Student: The target is a transposase DDE domain-containing protein from Lachnospiraceae.

Target sequence: MRQRAPKLDKHVDKDVVLCSTTNRRVSNHTTDILLQDAIPFTKNWKRIPFYKREEYRGADQICVFSINRNLYGRARRSISQLDRMDRNRLLLNVI

Starting nanobody sequence: EVQLVESGGGLVQPGRSLTLSCAASGFTLSDTFYGWYRQAPGKQRELVAAITPTGTLYADSVKGRFTISRDNAKNSIYLQMNSLRPEDTALYYCAAIDVTHPAGFYWGQGTQVTVSS

In silico complex, binder last:
Amino acid sequence: MRQRAPKLDKHVDKDVVLCSTTNRRVSNHTTDILLQDAIPFTKNWKRIPFYKREEYRGADQICVFSINRNLYGRARRSISQLDRMDRNRLLLNVI
Amino acid sequence: EVQLVESGGGLVQPGRSLTLSCAASGFTLSDTFYGWYRQAPGKQRELVAAITPTGTLYADSVKGRFTISRDNAKNSIYLQMNSLRPEDTALYYCAAIDVTHPAGFYWGQGTQVTVSS
């Protein structure tokens, strides 16, 4: 029984950060888009160290999205479907 | 090993209802999103509905007609499909993704839904 979703042809064991945001609404919209396109991802809220909070306009948590490196191109195309206001609130990890 | 087993598909007339079931095993509930996806011949797989810990997501084409639900005691995910239309004809897959650890989507074998007079 082959019930596992096919993984990408060039599977690597490394996840890479796709993007991050301190905005909860944007994190939810990003989740929706990745699910709509059937892209597997991890999503973790991490505490922002006190000495870095000025960089993030005082936010204390950031939501980090990661994907398998093989999926980076697909994932970038997927999140490009977000509207401009959401995209402006994402910190993209360009690799 | 994780498994997803779908059931409840069949041939029905337009306007009728079906309930799809997905028995899930081997997953940790708190970190897993569950959903239903479908694929018609010659078309790409598309999202139908998904459950997250904070809400539900529906494709626009099924809003108001389909309802996804979960019974944690039975480790089961359901799709209630009302007012079925011929364009709902597809192979329906149960899917799971654990967002706290790297893994691909896990897919069931699929259950066929055919809406035809």
């Amino acid at each position: 029984m082959r019930q596992r979703a096919p993984k990408l042809d060039k599977h690597v064991d490394k996840d890479v950060v796709l993007c991050s945001t301190t905005n909860r609404r944007v994190s939810n919209h990003t989740t929706d888009i990745l699910l709509q396109d059937a892209i597997p991802f991890t999503k973790n809220w991490k505490r922002i160290p006190f000495y870095k909070r000025e960089e993030y306009r005082g936010a204390d948590q950031i939501c980090v999205f990661s994907i398998n490196r093989n999926l980076y191109g697909r994932a970038r195309r997927s999140i490009s479907q977000l509207d401009r206001m959401d995209r402006n609130r994402l910190l993209l990890n360009v690799i | 090993e994780v498994q997803l087993v779908e059931s409840g598909g069949g041939l029905v007339q337009p306007g009728r209802s079906l309930t799809l079931s997905c028995a899930a095993s081997g997953f940790t509930l708190s970190d897993t999103f569950y959903g239903w996806y479908r694929q018609a011949p010659g078309k790409q797989r598309e999202l139908v509905a998904a459950i997250t810990p904070t809400g539900t997501l529906y494709a626009d084409s099924v809003k108001g007609r389909f309802t996804i639900s979960r019974d944690n005691a039975k480790n089961s995910i359901y799709l209630q499909m009302n007012s079925l239309r011929p364009e709902d004809t597809a192979l329906y897959y149960c899917a799971a993704i654990d967002v706290t650890h790297p893994a691909g989507f896990y897919w069931g074998q699929g259950t066929q839904v055919t809406v035809s007079s």

The structures and binding effects here, however plausible, are computed rather than measured.

The first candidate is I97Y/V99I, in the binder's CDR3. Ile97 rests on target Leu35, while Val99 touches target Phe41 and makes a backbone-to-backbone hydrogen bond with Lys43. What happens?

Tutor: The modelled interaction gets weaker, so the start remains the running best. In a shifted pose, Tyr97 meets target Pro40 and Phe41, hydrogen bonding to the latter's backbone, but Ile99 loses the bond to Lys43. The bulky tyrosine may displace the loop.

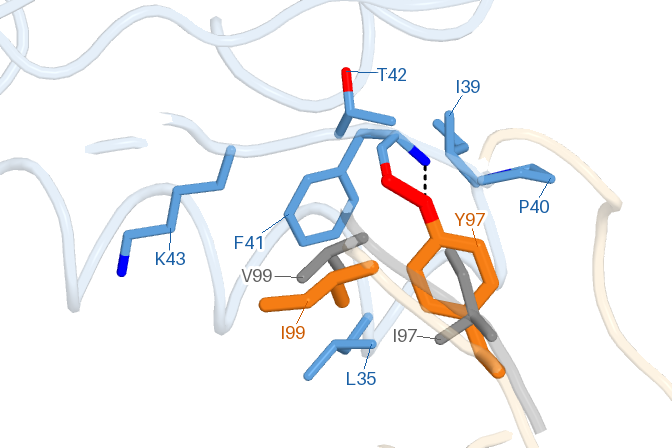
I97Y/V99I near target Leu35, Pro40, Phe41 and Lys43, with old side chains gray, new ones orange and target residues blue. The close-ups each come from a single predicted structure, whose polar contacts are dashed; the discussion ignores those that don't recur across predictions.

Student: What about I97F/H101K? Ile97 contacts target Leu35, and His101, also in CDR3, only grazes target Thr42.

Tutor: The pair is predicted to be neutral and is not kept. Phe97 still contacts Leu35, and Lys101 stays peripheral. The pose shifts, bringing binder Thr54 against target Asn28 and binder Val99 against target Lys43. Position 97 seems to tolerate another hydrophobic side chain.

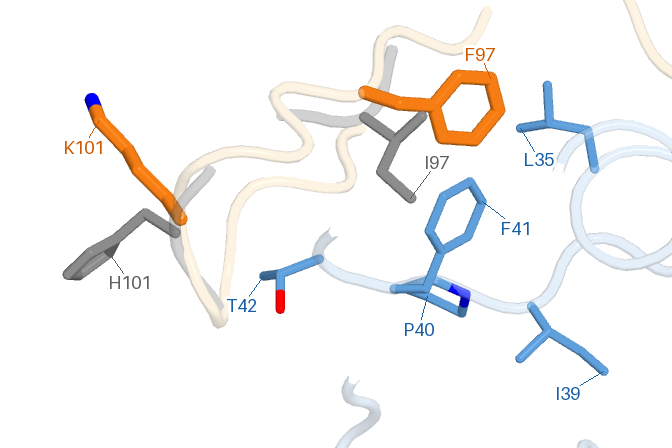
I97F/H101K beside target Leu35, Phe41 and Thr42.

Student: And I97S/P102Y? These CDR3 residues start out against target Leu35 and Asp15, respectively.

Tutor: It comes out far behind in the prediction, with no reliable placement on the target. Small, polar serine may give up hydrophobic contact, or losing proline may loosen the loop, but the effects cannot be separated.

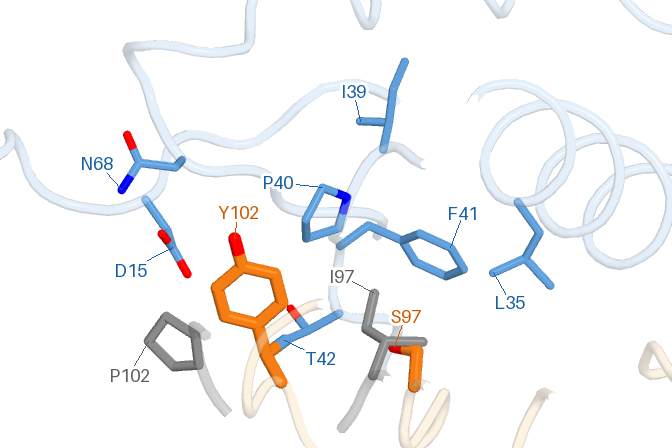
I97S/P102Y with target Asp15, Leu35 and Phe41.

Student: I97G/F105Y changes the isoleucine on target Leu35 along with CDR3's Phe105, which lies on the target loop of Ala38, Ile39 and Pro40. How does it fare?

Tutor: It is predicted to destabilize the complex greatly, and the pose is uncertain. Glycine removes a side chain and adds flexibility, while tyrosine brings a hydroxyl to a nonpolar patch. Either could be costly.

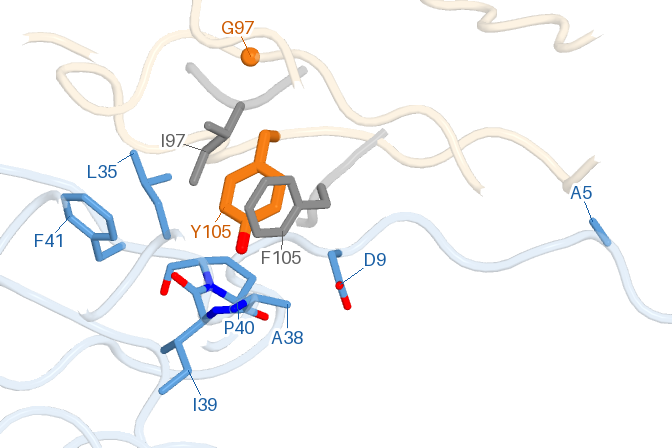
I97G/F105Y with target Leu35, Ala38, Ile39 and Pro40.

Student: In D31N/V99I, CDR1's Asp31 has no lasting target contact, and Val99 engages target Phe41 and Lys43. What is the result?

Tutor: The modelled interaction gets stronger, making this the running best. Ile99 keeps the Phe41 contact and backbone bond, and also leans on Lys43. As the pose shifts, binder Thr54 reaches target Asn28. The extra methyl group may improve the fit along the target strand, though removing Asp31's charge could matter too.

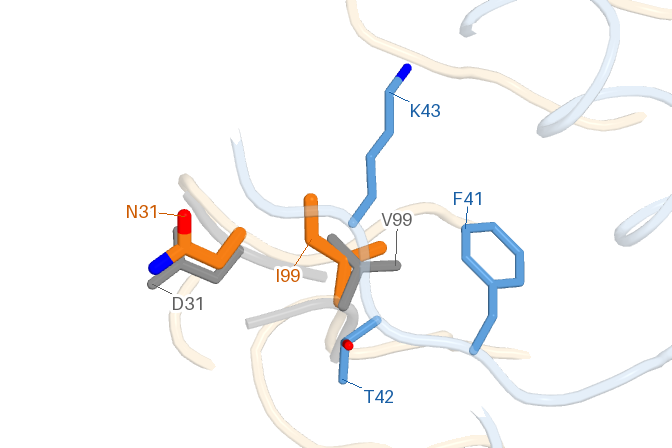
D31N/V99I with target Phe41, Thr42 and Lys43.

Student: What does L29S/Y106T do? Leu29 in CDR1 makes no consistent contact, while Tyr106 in CDR3 touches target Gln3.

Tutor: It is predicted to be beneficial, and both edits join the running best. The pose shifts, yet neither new residue holds a contact with the target, so the contacts do not explain the gain.

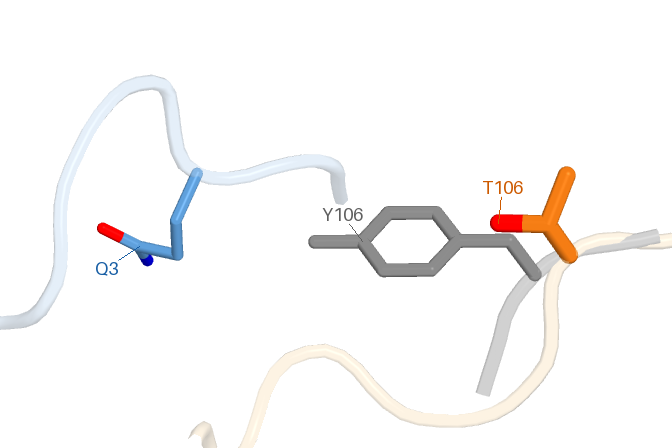
Y106T beside target Gln3.

Student: P53Y/L57Y is in CDR2, facing the target helix. Pro53 sits against target Asn28 and Thr31, and Leu57 against target Asp32 and Gln36. How does it compare?

Tutor: The prediction puts it far behind the running best, without a dependable pose. The large rings may crowd the helix, or CDR2 may need proline to hold its shape.

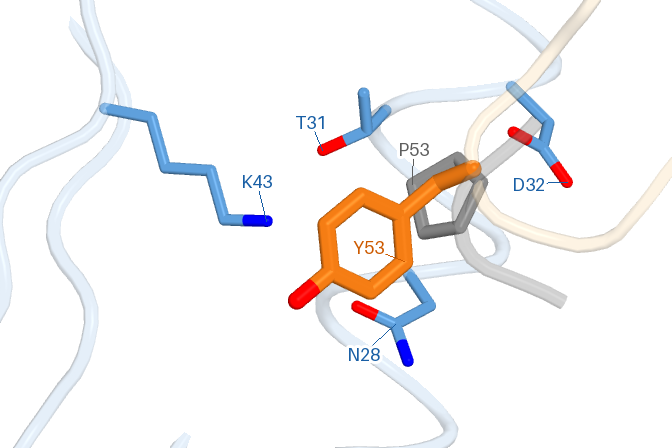
P53Y with target Asn28, Thr31 and Asp32.

Student: And T100D/H101I, in CDR3? Thr100 just brushes target Thr42, Lys43 and Asn44, and His101 brushes Thr42.

Tutor: The modelled interaction is essentially unchanged, so the running best stays. Both new residues remain at the fringe, which probably explains why such different chemistry is tolerated.

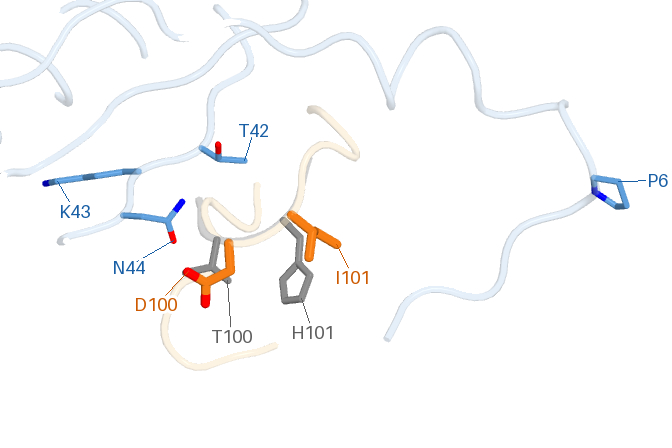
T100D/H101I near target Thr42, Lys43 and Asn44.

Student: F33T/F105T replaces CDR1's Phe33, on target Leu35, and Phe105, now covering target Leu35, Ala38, Ile39 and Pro40. What follows?

Tutor: It is predicted to be strongly deleterious, and no clear pose emerges. Threonine is probably too small and polar to cover this hydrophobic surface as the rings do, although each edit's share is unknown.

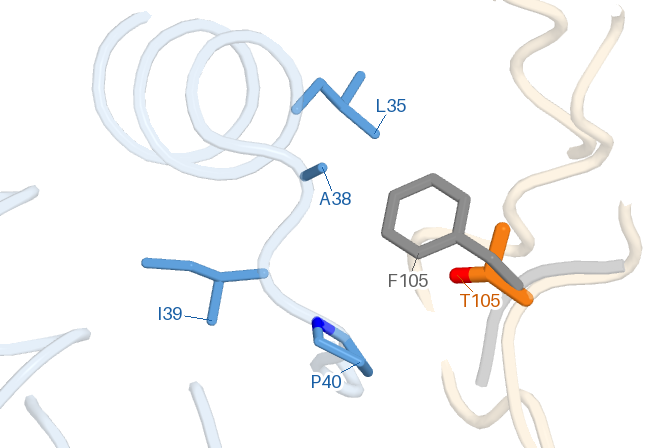
F105T laid onto the earlier design's pose, with target Leu35, Ala38, Ile39 and Pro40.

Student: How about T54S/I99L? CDR2's Thr54 touches target Asn28 and Asp32 and hydrogen bonds to Asp32. Ile99 lies against target Phe41 and Lys43.

Tutor: This candidate comes out behind in the prediction. Ser54 only skims the helix and loses the hydrogen bond. Leu99 keeps Phe41 and the backbone bond but no longer packs against Lys43, and binder Phe33 leaves target Leu35. Both edits remove branching next to the backbone, which may help hold these contacts in place.

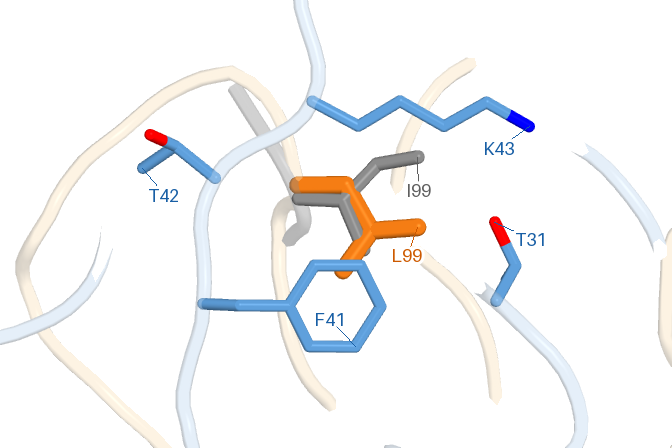
I99L with target Phe41, Thr42 and Lys43.

Student: In P102L/F105T, the binder's proline currently touches target Thr42, and its phenylalanine covers target Leu35 and the Ala38 to Pro40 loop. What is predicted?

Tutor: The modelled interaction gets much weaker. Leu102 reaches target Asp15, Phe41, Thr42 and Ile67, but Thr105 has no stable contact, and binder Ile97 loses target Pro40. The leucine's new contacts apparently cannot make up for the missing ring.

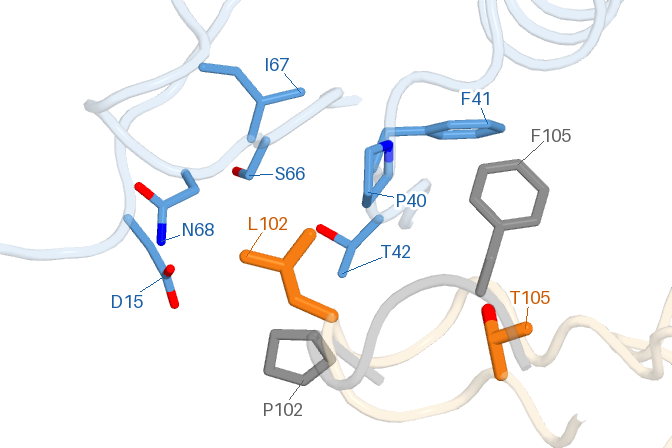
P102L/F105T with target Asp15, Pro40, Phe41, Thr42 and Ile67.

Student: What about L57Y/I99R? Leu57 contacts target Asp32 and Gln36, and Ile99 contacts target Phe41 and Lys43.

Tutor: It is predicted to destabilize the complex severely. The pose shifts, and Tyr57 moves to target Thr31 and Leu35. Arg99 forms a salt bridge with target Asp15, lies along Pro40 to Thr42 and hydrogen bonds to Thr42, but the Lys43 backbone bond disappears. Binder Phe33 and Leu47 gain contacts, while Pro102 loses target Thr42 and Phe105 loses target Leu35 and Ile39. The new polar contacts seem a poor trade for backbone pairing and hydrophobic fit.

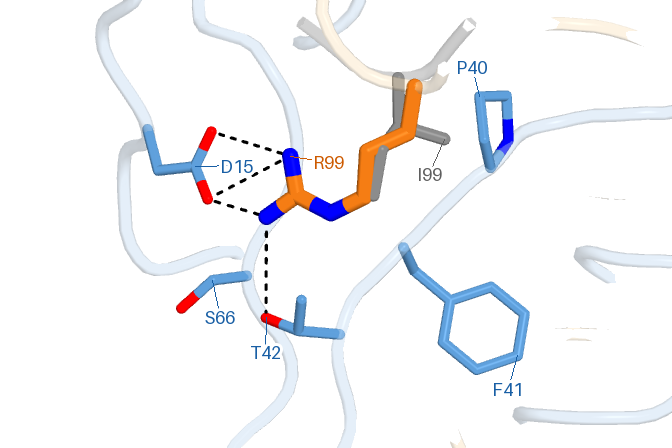
I99R, with the old binder laid onto the new pose, near target Asp15, Pro40, Phe41 and Thr42.

Student: F33R/T100I alters the binder ring on target Leu35 and the threonine skimming target Thr42 to Asn44. Where does it land?

Tutor: Far behind in the prediction, with its placement unresolved. Since position 100 tolerates aspartate in another candidate, the likelier cause is a charged arginine facing nonpolar Leu35, though that edit is not isolated.

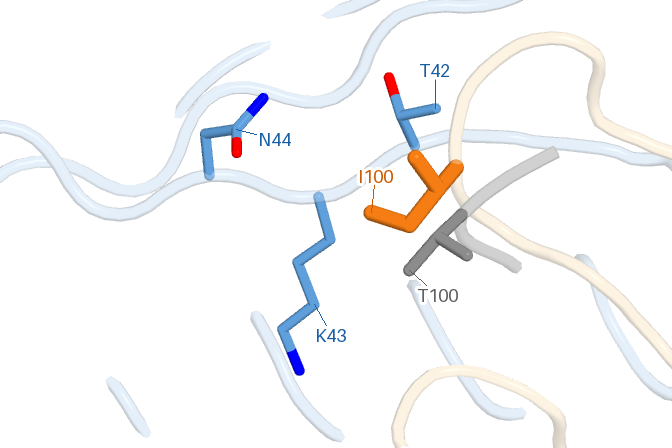
T100I beside target Thr42, Lys43 and Asn44.

Student: And T100D/F105L? Thr100 has that same glancing contact, and Phe105 spans target Leu35 and the neighboring loop.

Tutor: The pair is predicted to be highly deleterious and yields no trustworthy pose. T100D also appears in a neutral candidate, so suspicion falls on F105L. Hydrophobicity alone may not replace a broad, flat ring.

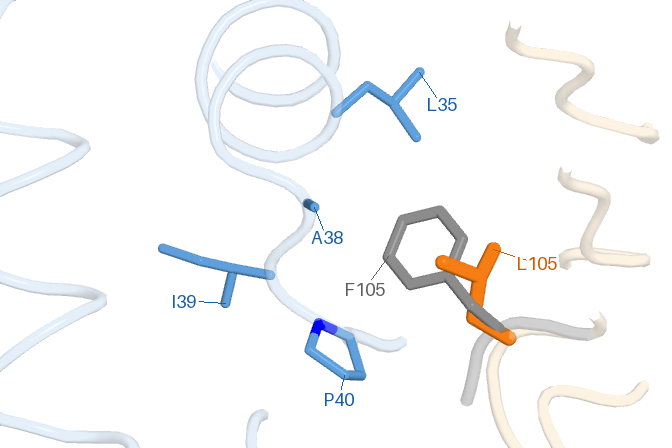
F105L laid onto the earlier design's pose, with target Leu35, Ala38, Ile39 and Pro40.

Student: T52I/L57T is in CDR2. Thr52 hydrogen bonds to target Asp32 and touches Leu35, while Leu57 rests on target Asp32 and Gln36. What happens?

Tutor: The modelled interaction becomes far weaker. Ile52 hardly reaches the helix, Thr57 loses steady contact, and binder Phe33 and Pro102 let go of target Leu35 and Thr42, respectively. Isoleucine has no hydroxyl for Asp32 and threonine is shorter than leucine, so both edits may contribute.

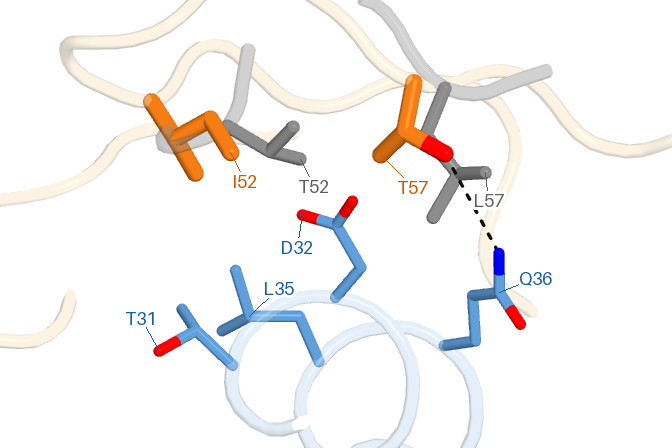
T52I/L57T with target Asp32, Leu35 and Gln36.

Student: How does D98R/I99V fare? CDR3's Asp98 has no regular target contact, and Ile99 sits on target Phe41 and Lys43.

Tutor: It comes out ahead in the prediction and becomes the running best. Arg98 merely grazes Phe41, while the restored Val99 keeps Phe41 and the Lys43 backbone bond. Binder Leu57 and Ile97 gain target Leu35, and binder His101 hydrogen bonds to target Asp15. In exchange, binder Ile97, Pro102 and Phe105 lose target Pro40, Thr42 and Leu35, respectively. The benefit may come from CDR3 settling differently, and neither edit alone can be credited.

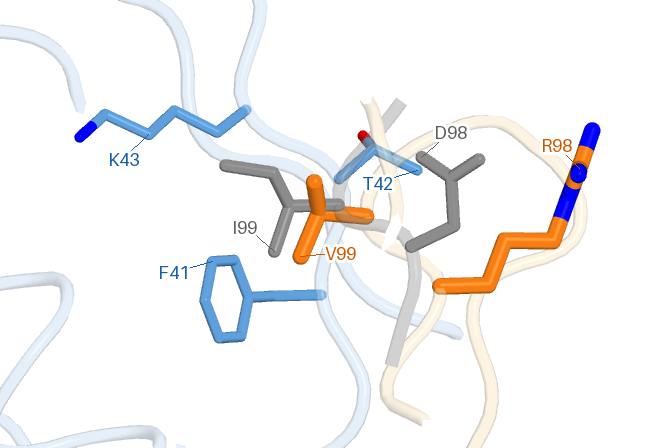
D98R/I99V near target Phe41, Thr42 and Lys43.

Student: What about V99I/F105Y? Val99 engages target Phe41 and Lys43, and Phe105 lies on target Ala38, Ile39 and Pro40.

Tutor: It is predicted to destabilize the complex greatly and is not kept. Ile99 preserves valine's contacts, but the binder adopts a different pose, with Tyr105 touching and hydrogen bonding to target Asp15. Because earlier running bests carry Ile99, the likelier problem is a hydroxyl that suits the nonpolar loop poorly.

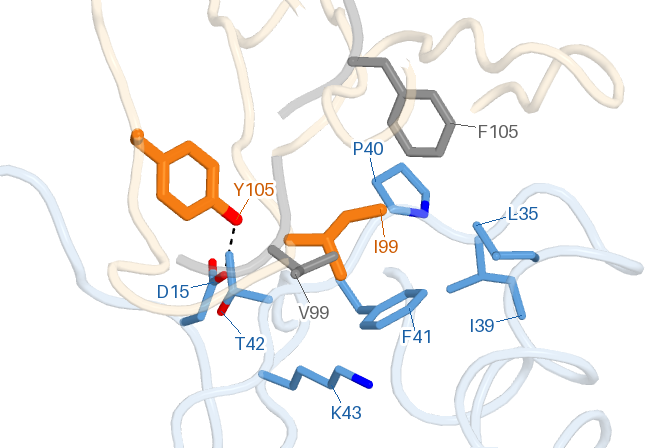
V99I/F105Y with target Asp15, Pro40, Phe41 and Lys43.

Student: Which design is best overall?

Tutor: The one carrying L29S/D31N/D98R/Y106T. It comes out far ahead of the start in the prediction, with a confidently modelled interface. None of those residues is a main contact, so their effect is probably indirect.

Final sequence: EVQLVESGGGLVQPGRSLTLSCAASGFTSSNTFYGWYRQAPGKQRELVAAITPTGTLYADSVKGRFTISRDNAKNSIYLQMNSLRPEDTALYYCAAIRVTHPAGFTWGQGTQVTVSS

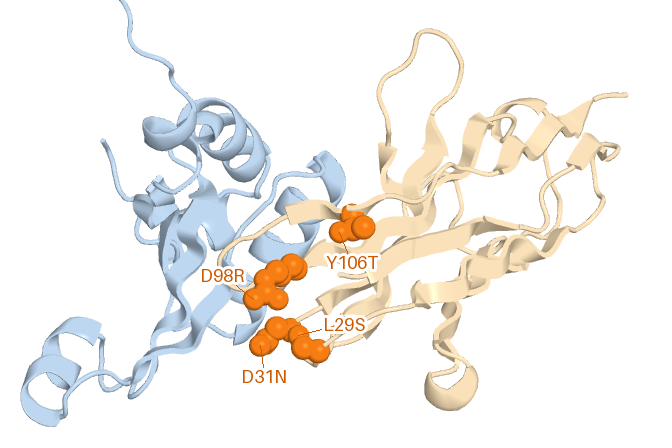
The whole final complex, with the target pale blue, the binder pale orange and side chains that differ from the start as orange spheres.

Student: What does this target want from a binder?

Tutor: The predictions favor hydrophobic cover over target Leu35 and the Ala38 to Phe41 loop, plus backbone pairing with Lys43. Since the edits come in pairs, individual preferences are inferences. On the binder, they point to phenylalanine at 105 and 33, isoleucine or phenylalanine at 97, and valine or isoleucine at 99.

Along the target helix, they favor keeping binder Thr52, Pro53, Thr54 and Leu57. In the framework, Tyr37 hydrogen bonds to target Leu35's backbone and Leu47 touches target Gln36, though neither is varied. Binder positions 100 and 101 look more tolerant, but His101 ends up bonded to target Asp15.

The predictions disfavor shrinking the central hydrophobic residues, giving them a charge or hydroxyl, crowding CDR2 with tyrosines, and trading the Lys43 backbone bond for new side-chain contacts.